Substitutions in a minibinder against an actinomycete acetyltransferase

The target is an acetyltransferase (GNAT) family protein from Actinomycetes.

Target sequence: MPAGTTAVLIDHHTRVGEFVIQLAPQHRGHGIGTEATHLTLDYAFHITALHCVHLSVLAPNLGAIRAYEHAGFRRIGERRRSGLWLGRRVNDILMDAVPEDFPGESRITAA

Starting binder sequence: SPFEIEVRGPELPRSIVEPYPGVEVEREGDIYRVRFGPEVPVEDAAELVDILSRRYEAKLVVHF

Co-folded model of the target and the binder:
């Protein structure tokens, strides 16, 4: 059974992608998110040939932010009070990734 | 193990995918799930993904 799913929603005109991930609860916090994100960026840059992928993440979700950074995303800003965390308004952290920043080896091009 | 491309549209002509042996297409309503078998060269997958993502509303999907 898969531990989760990622997707990159492709804007038809700009070909910029929006990254989303869903993890089964039992797999959260085990490094799987970083690996899945990195693999998804690998496909997005080296098969789909996207030049930019972005996401937003709730500011209190420090673990997810760290995972995205390790996978190649960088923080670019924040959207104020756009999120809800435990009943409170919080900011969304905005992040993007570009092929020049892709960390480590590509499983697509390394063969 | 392989990624897939989901495209949305009323019709995905067979002539678009037919040149790429090892590619499977599954239709559910107006969604087409395009999968790449292990024998499909990376270059072929990249070419077909480029064609599909430029012509259709598309998303890359990875199961892990």
């Amino acid at each position: 059974m898969p531990a989760g799913t990622t997707a990159v929603l492709i804007d038809h005109h700009t070909r910029v992608g929006e990254f989303v991930i869903q993890l089964a609860p039992q797999h959260r916090g085990h490094g799987i998110g970083t690996e899945a994100t990195h693999l998804t960026l690998d496909y997005a840059f080296h098969i789909t040939a996207l030049h930019c992928v972005h996401l937003s993440v709730l500011a209190p979700n420090l673990g997810a932010i760290r995972a995205y950074e390790h996978a190649g995303f960088r923080r670019i800003g924040e959207r104020r009070r756009s999120g809800l965390w435990l009943g409170r308004r919080v900011n969304d952290i905005l992040m993007d990734a570009v092929p020049e920043d892709f960390p480590g080896e590509s499983r697509i091009t390394a063969a | 193990s392989p990624f897939e491309i989901e495209v949305r549209g009323p019709e995905l002509p067979r002539s678009i995918v037919e040149p790429y042996p090892g590619v499977e297409v599954e239709r559910e309503g107006d969604i087409y799930r395009v999968r790449f078998g292990p024998e499909v060269p990376v270059e072929d997958a990249a070419e077909l993904v480029d064609i599909l993502s430029r012509r259709y509303e598309a998303k890359l999907v990875v199961h892990f």

All structures here are modeled, and every effect on binding is an estimate that no experiment has tested.

1. Phe64→Glu replaces the binder's C-terminal residue. The phenylalanine makes backbone hydrogen bonds with target Ala3 and Gly4 and packs against that strand and the target's Ile21, Leu23, Ile32 and Ala36. Predicted affinity is greatly diminished relative to the starting design. The variant cannot be placed reliably on the target, probably because this largely nonpolar site offers a carboxylate little in exchange for shedding its water.

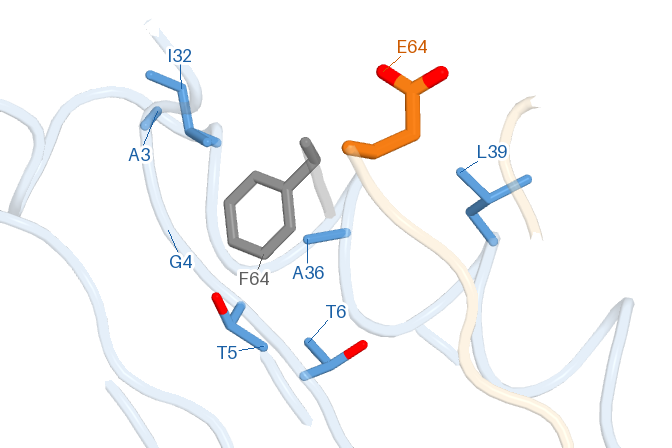
Phe64→Glu, overlaid on the earlier pose near target Ala3, Gly4, Ile32 and Ala36, with the old side chain gray, the new one orange and target residues blue. The close-ups each come from a single predicted structure, whose polar contacts are dashed; the text follows the consensus of the predictions, so the two can differ.

2. Lys59→Leu changes a residue on the binder's fourth strand that lies against target Leu9. What it does to predicted binding is leave it essentially as is. Leucine keeps that contact and adds target Ala7, but the lysine's aliphatic stem may already cover this spot adequately. The starting design remains the current lead.

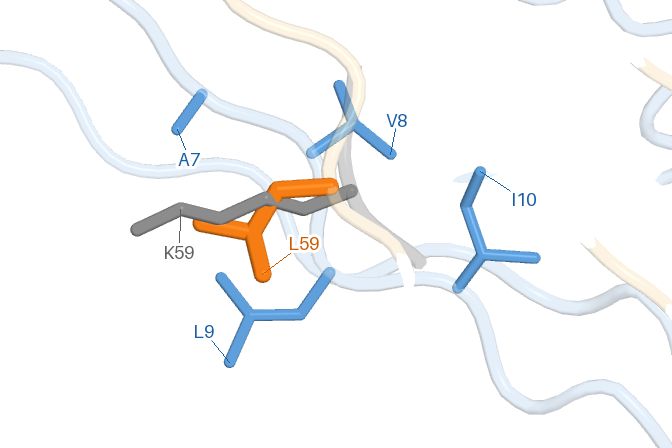
Lys59→Leu beside target Ala7, Val8, Leu9 and Ile10.

3. Ala46→Asp and Val62→Ala come together. Ala46, on the binder's second helix, touches target Ile47, while Val62 pairs its backbone with target Thr6 and packs against Thr40 and Tyr43. What this variant does to predicted binding is reduce it, and no dependable pose emerges. A carboxylate beside isoleucine or the loss of valine's packing could be responsible, but the two cannot be separated.

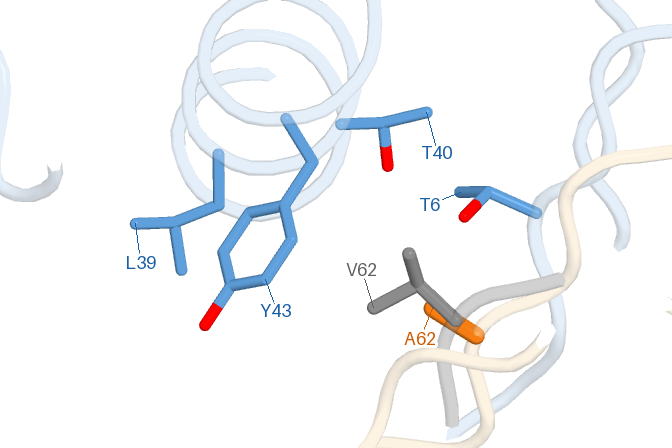
Val62→Ala with target Thr6, Leu39, Thr40 and Tyr43.

4. Phe64→Gln puts a neutral amide where the ring lies among target Leu23, Ile32 and Ala36. Modeling suggests far poorer binding, again without a trustworthy pose. Glutamine is glutamate's uncharged counterpart, so charge alone is unlikely to explain the first result. The site seems to want a hydrophobic side chain.

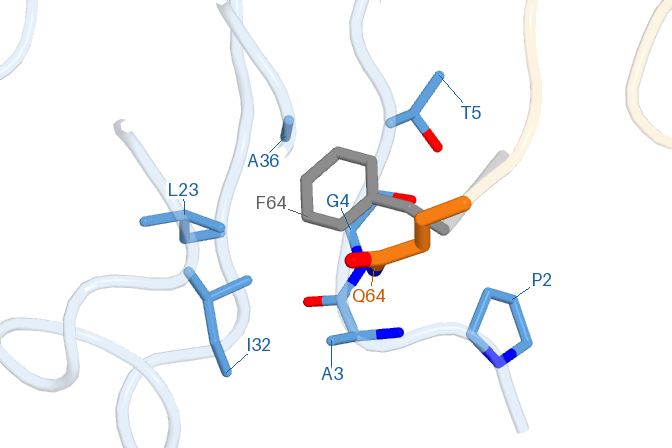
Phe64→Gln, overlaid on the earlier pose near target Ala3, Leu23, Ile32 and Ala36.

5. Phe64→Asn tries a shorter amide in that site, between the target's N-terminal strand and Ala36. Against the current lead, it is predicted to be much weaker. Its position on the target is also uncertain. Shortening the side chain presumably leaves the same problem of a polar group in greasy surroundings, so Phe64 stays.

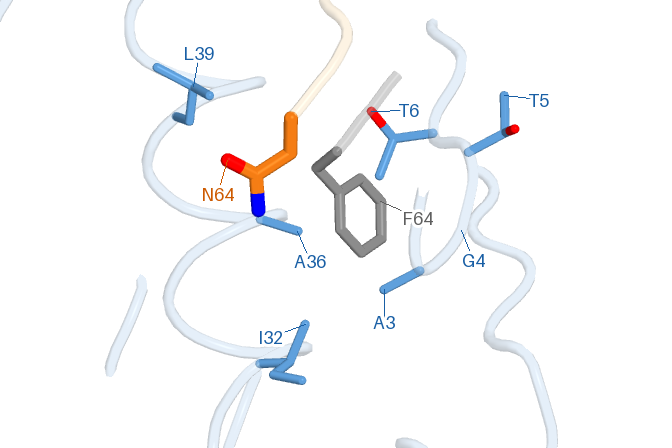
Phe64→Asn, overlaid on the earlier pose near target Gly4, Thr6, Ile32 and Ala36.

6. Ser53→Ile alters a residue on the binder's second helix that hydrogen-bonds to target Arg15. The substitution greatly boosts predicted affinity. Isoleucine packs against the target's Ile10, His12, Arg15 and Thr48, and binder Val62 picks up target Leu39. The serine's hydrogen bond goes, as do binder Arg54's contacts with target His12 and Arg15. Burying a branched hydrocarbon here is apparently worth more than polar contacts that compete with water. This variant becomes the current lead.

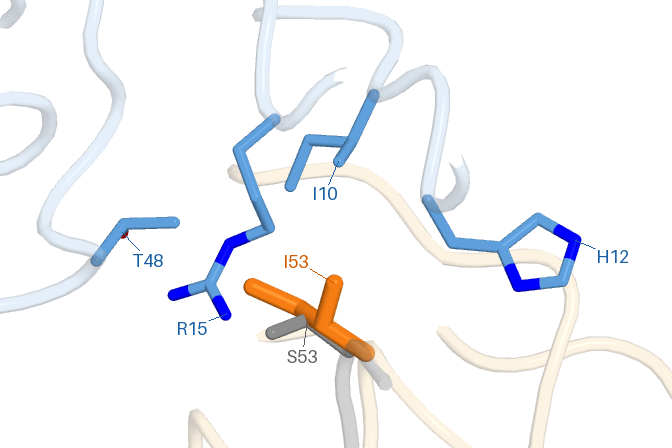
Ser53→Ile among target Ile10, His12, Arg15 and Thr48.

7. Phe3→Tyr is paired with Leu60→Tyr. Binder Phe3 rests on target Tyr43 and Ile47, while Leu60 pairs its backbone with target Val8 and packs against Val8, Tyr43 and Ala44. Predicted affinity falls far below that of the current lead. Tyr3 keeps the same partners, and Tyr60 trades Ala44 for Thr40. Meanwhile, binder Val49 loses target Ile47, and binder Ile53 loses target His12 and Thr48. A bulkier residue at 60 may lever the helix away, although neither substitution is tested alone.

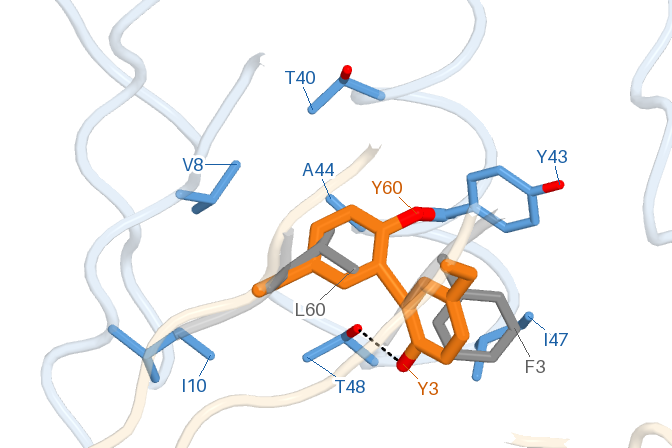
Leu60→Tyr and Phe3→Tyr with target Val8, Thr40, Tyr43, Ala44 and Ile47.

8. Ile53→Ser and His63→Asn affect the binder's contact with target Ile10, His12, Arg15 and Thr48, and its contact with target Thr5, respectively. What the pair does to predicted binding is weaken it. Ser53 recovers its hydrogen bond to target Arg15 and Asn63 makes one to Thr5, but the isoleucine's packing is gone. Since variant 6 isolates the exchange at 53, the reversion is the likely cause, leaving the effect of Asn63 unclear. Ile53 and His63 stay.

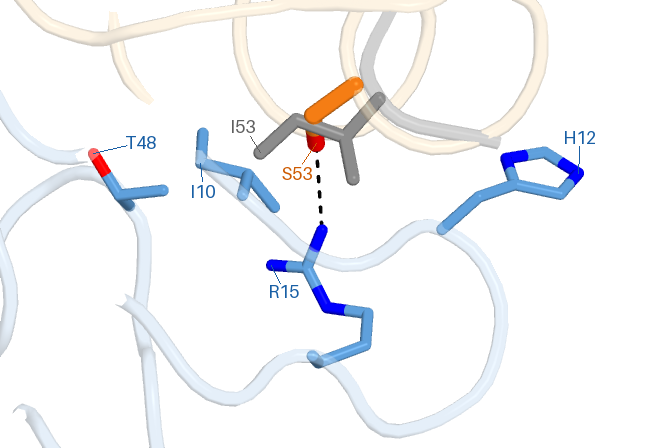
Ile53→Ser among target Ile10, His12, Arg15 and Thr48.

9. Ala45→Ser accompanies Val62→Leu. Binder Ala45 only grazes target Ile47, and Val62, still paired with target Thr6, now sits against Leu39 and Thr40. What this variant does to predicted binding is improve it. Ser45 settles against Ile47, while Leu62 keeps the backbone pairing and Leu39 and exchanges Thr40 for Tyr43. Hydrogen bonds also appear from binder Ser1 to target Tyr43 and from binder His63 to target Thr5, although binder Pro2 and Phe64 give up some packing. A closer fit against the target helix is plausible, but neither substitution can take the credit alone. Both enter the current lead.

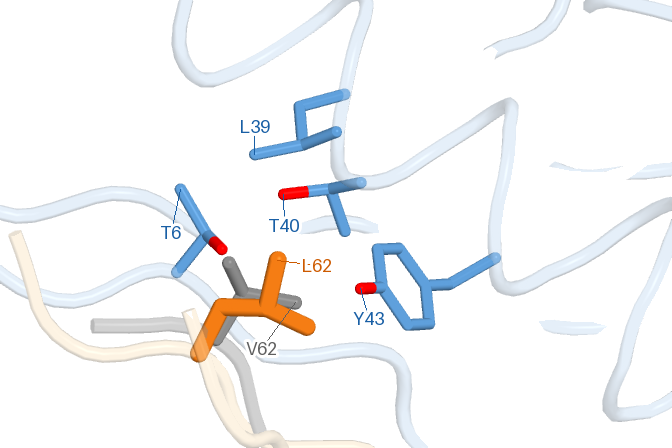
Val62→Leu with target Thr6, Leu39, Thr40 and Tyr43.

10. Ala58→Tyr enlarges a binder residue whose backbone hydrogen-bonds to target Ile10. Modeling suggests much poorer binding. The ring packs against target Ile10 and Thr48, but the backbone bond disappears. Binder Ile53 also loses Ile10, binder Ser45 loses target Ile47, and the salt bridge between binder Asp50 and target Arg15 breaks. Extra packing around binder Phe64 does not compensate. Tyrosine probably wedges open a junction that alanine allows to close.

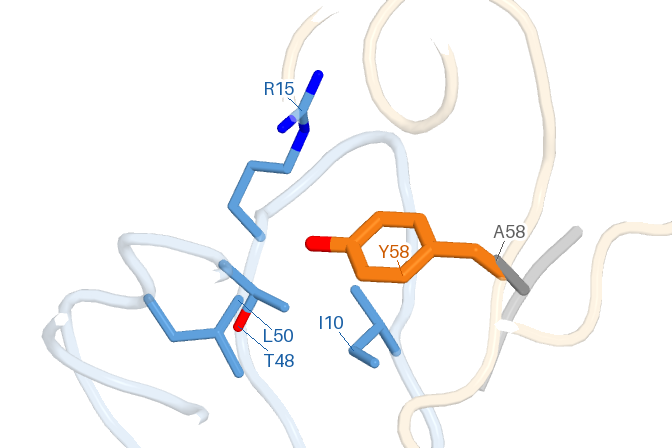
Ala58→Tyr near target Ile10, Arg15 and Thr48.

11. Ser45→Trp places an indole where the binder's serine meets target Ile47. Compared with the current lead, it is predicted to be far weaker. Tryptophan reaches both Tyr43 and Ile47 on the target, but binder Phe3 shifts from Ile47 toward target Leu39 and Thr40. Binder Val42 loses target Ile108, and Ser1's hydrogen bond to Tyr43 goes too. The large ring seems to displace neighbors that were already well seated, so Ser45 stays.

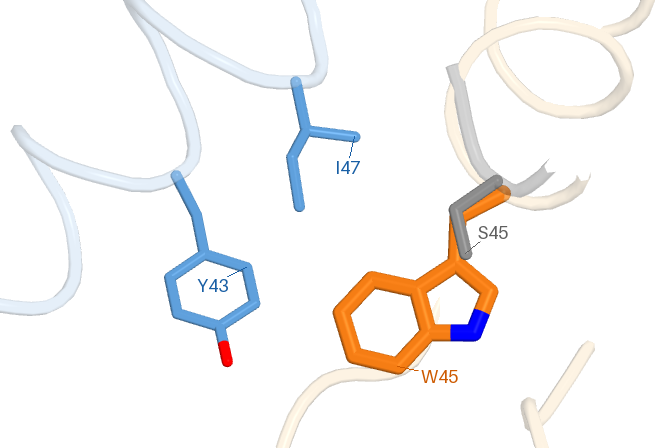
Ser45→Trp beside target Tyr43 and Ile47.

12. Phe64→Ile swaps a ring that, in the current lead, contacts target Thr6, Ala36 and Leu39. The substitution is predicted to leave affinity about the same. Isoleucine preserves the backbone bonds to target Ala3 and Gly4 and packs against Gly4, Thr6 and Ala36, though binder His63 loses its hydrogen bond to target Thr5. Set beside the polar replacements, this suggests that hydrophobicity matters here more than aromaticity. The current lead keeps Phe64.

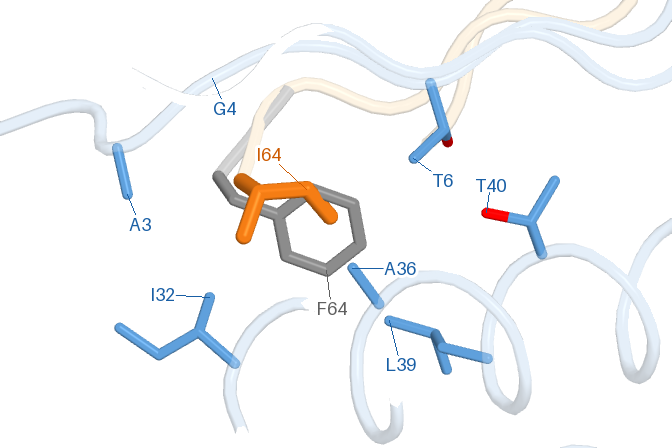
Phe64→Ile with target Ala3, Gly4, Thr6, Ala36 and Leu39.

13. Ala46→Arg lengthens a binder residue that now makes only glancing contact with target Ile47. Predicted affinity is improved over the current lead. Arginine packs against Ile47 and hydrogen-bonds to the backbone of the target's His46. Its long stem can probably cover nonpolar surface while carrying the charged tip to a polar partner, something the short aspartate in variant 3 would struggle to do. Arg46 joins the current lead.

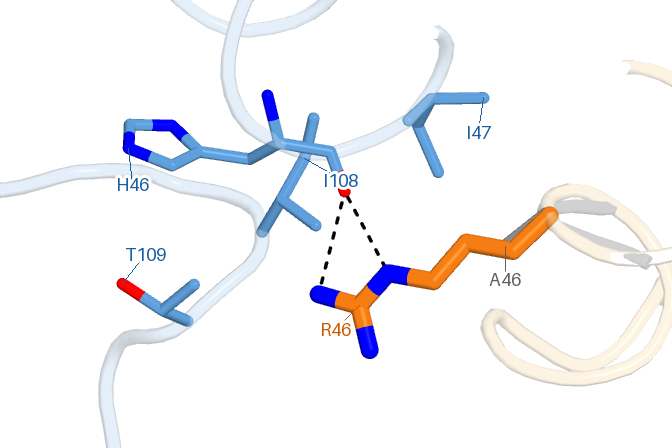
Ala46→Arg near target His46, Ile47, Ile108 and Thr109.

14. Ile53→Arg comes with Leu62→Gly. The binder's isoleucine nestles among target Ile10, His12, Arg15 and Thr48, and its leucine lies against target Leu39 and Tyr43. What these substitutions do to predicted binding is weaken it. Arg53 hydrogen-bonds to the His12 backbone but loses Ile10 and Thr48 and brings positive charge close to Arg15, whose salt bridge with binder Asp50 disappears. Gly62 retains only the backbone pairing with target Thr6. Both charge repulsion and lost packing could contribute, in unknown proportions, and neither substitution is kept.

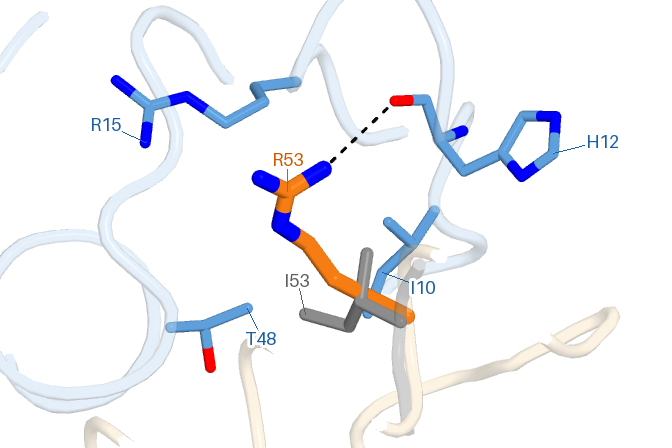
Ile53→Arg among target Ile10, His12, Arg15 and Thr48.

15. Phe64→Leu replaces the binder ring, now lying against target Gly4, Thr5, Thr6 and Ala36. What this variant does to predicted binding is essentially nothing. Leucine packs against target Ala3, Gly4, Thr5 and Ala36 and keeps the backbone bond to Gly4, while the one to Ala3 and binder His63's bond to Thr5 lapse. As with isoleucine, a sizable nonpolar group appears sufficient. The current lead is unchanged.

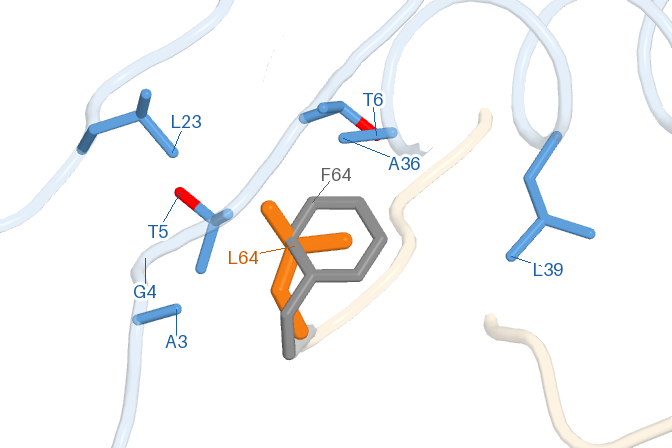
Phe64→Leu with target Ala3, Gly4, Thr5, Thr6 and Ala36.

16. Leu62→Met changes the binder residue that pairs with target Thr6 and packs against Leu39 and Tyr43. Modeling suggests about the same binding. Methionine keeps those contacts and adds target Thr40, so this site probably accepts either shape of medium-sized hydrophobe. Leu62 is retained.

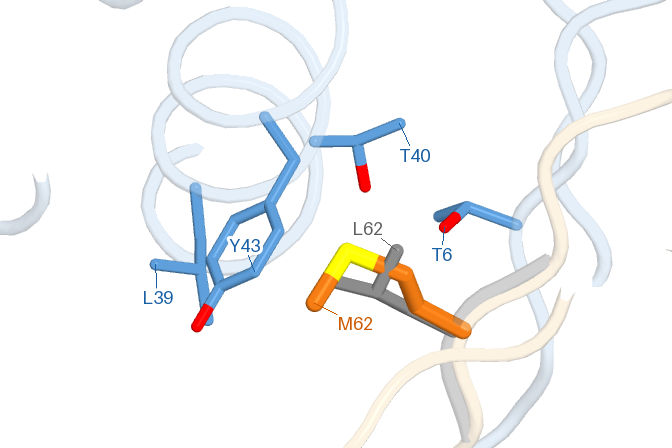
Leu62→Met with target Thr6, Leu39, Thr40 and Tyr43.

The best design overall is variant 13, carrying Ala45→Ser, Ala46→Arg, Ser53→Ile and Val62→Leu. It has a confidently modeled interface and is predicted to bind far better than the starting design.

Final binder sequence: SPFEIEVRGPELPRSIVEPYPGVEVEREGDIYRVRFGPEVPVEDSRELVDILIRRYEAKLVLHF

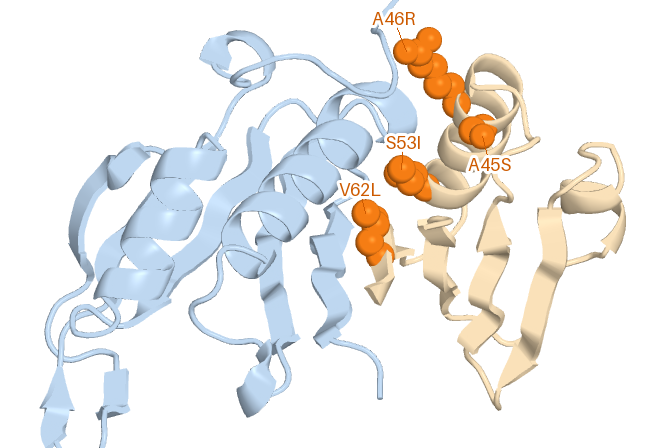
The whole final complex, with the target pale blue, the binder pale orange and the side chains that differ from the start shown as orange spheres.

For this target, the predictions favor a binder strand that pairs with the target's N-terminal strand, with a helix packed alongside. Binder positions 58, 60, 62 and 64 supply the backbone hydrogen bonds, from target Ile10 back to Ala3. Position 64 needs a substantial hydrophobe, with phenylalanine, isoleucine and leucine performing alike. Leucine or methionine suits 62, against target Leu39 and Tyr43. Alanine at 58 and leucine at 60 fit the pairing, while 59 accepts lysine or leucine.

On the binder helix, the predictions favor isoleucine at 53, covering the patch formed by target Ile10, His12, Arg15 and Thr48, with Asp50 nearby to meet Arg15. Around target Ile47, they favor a small residue at 45 and arginine at 46, alongside binder Phe3 and Val49.

They argue against glutamate, glutamine or asparagine at 64, serine at 53, and large aromatics at 45 or 58. Aspartate at 46, arginine at 53, tyrosine at 3 or 60, and alanine or glycine at 62 are also suspect, though each appears only in a double substitution. Added contacts are expected to help most when they leave the strand pairing and neighboring packing intact.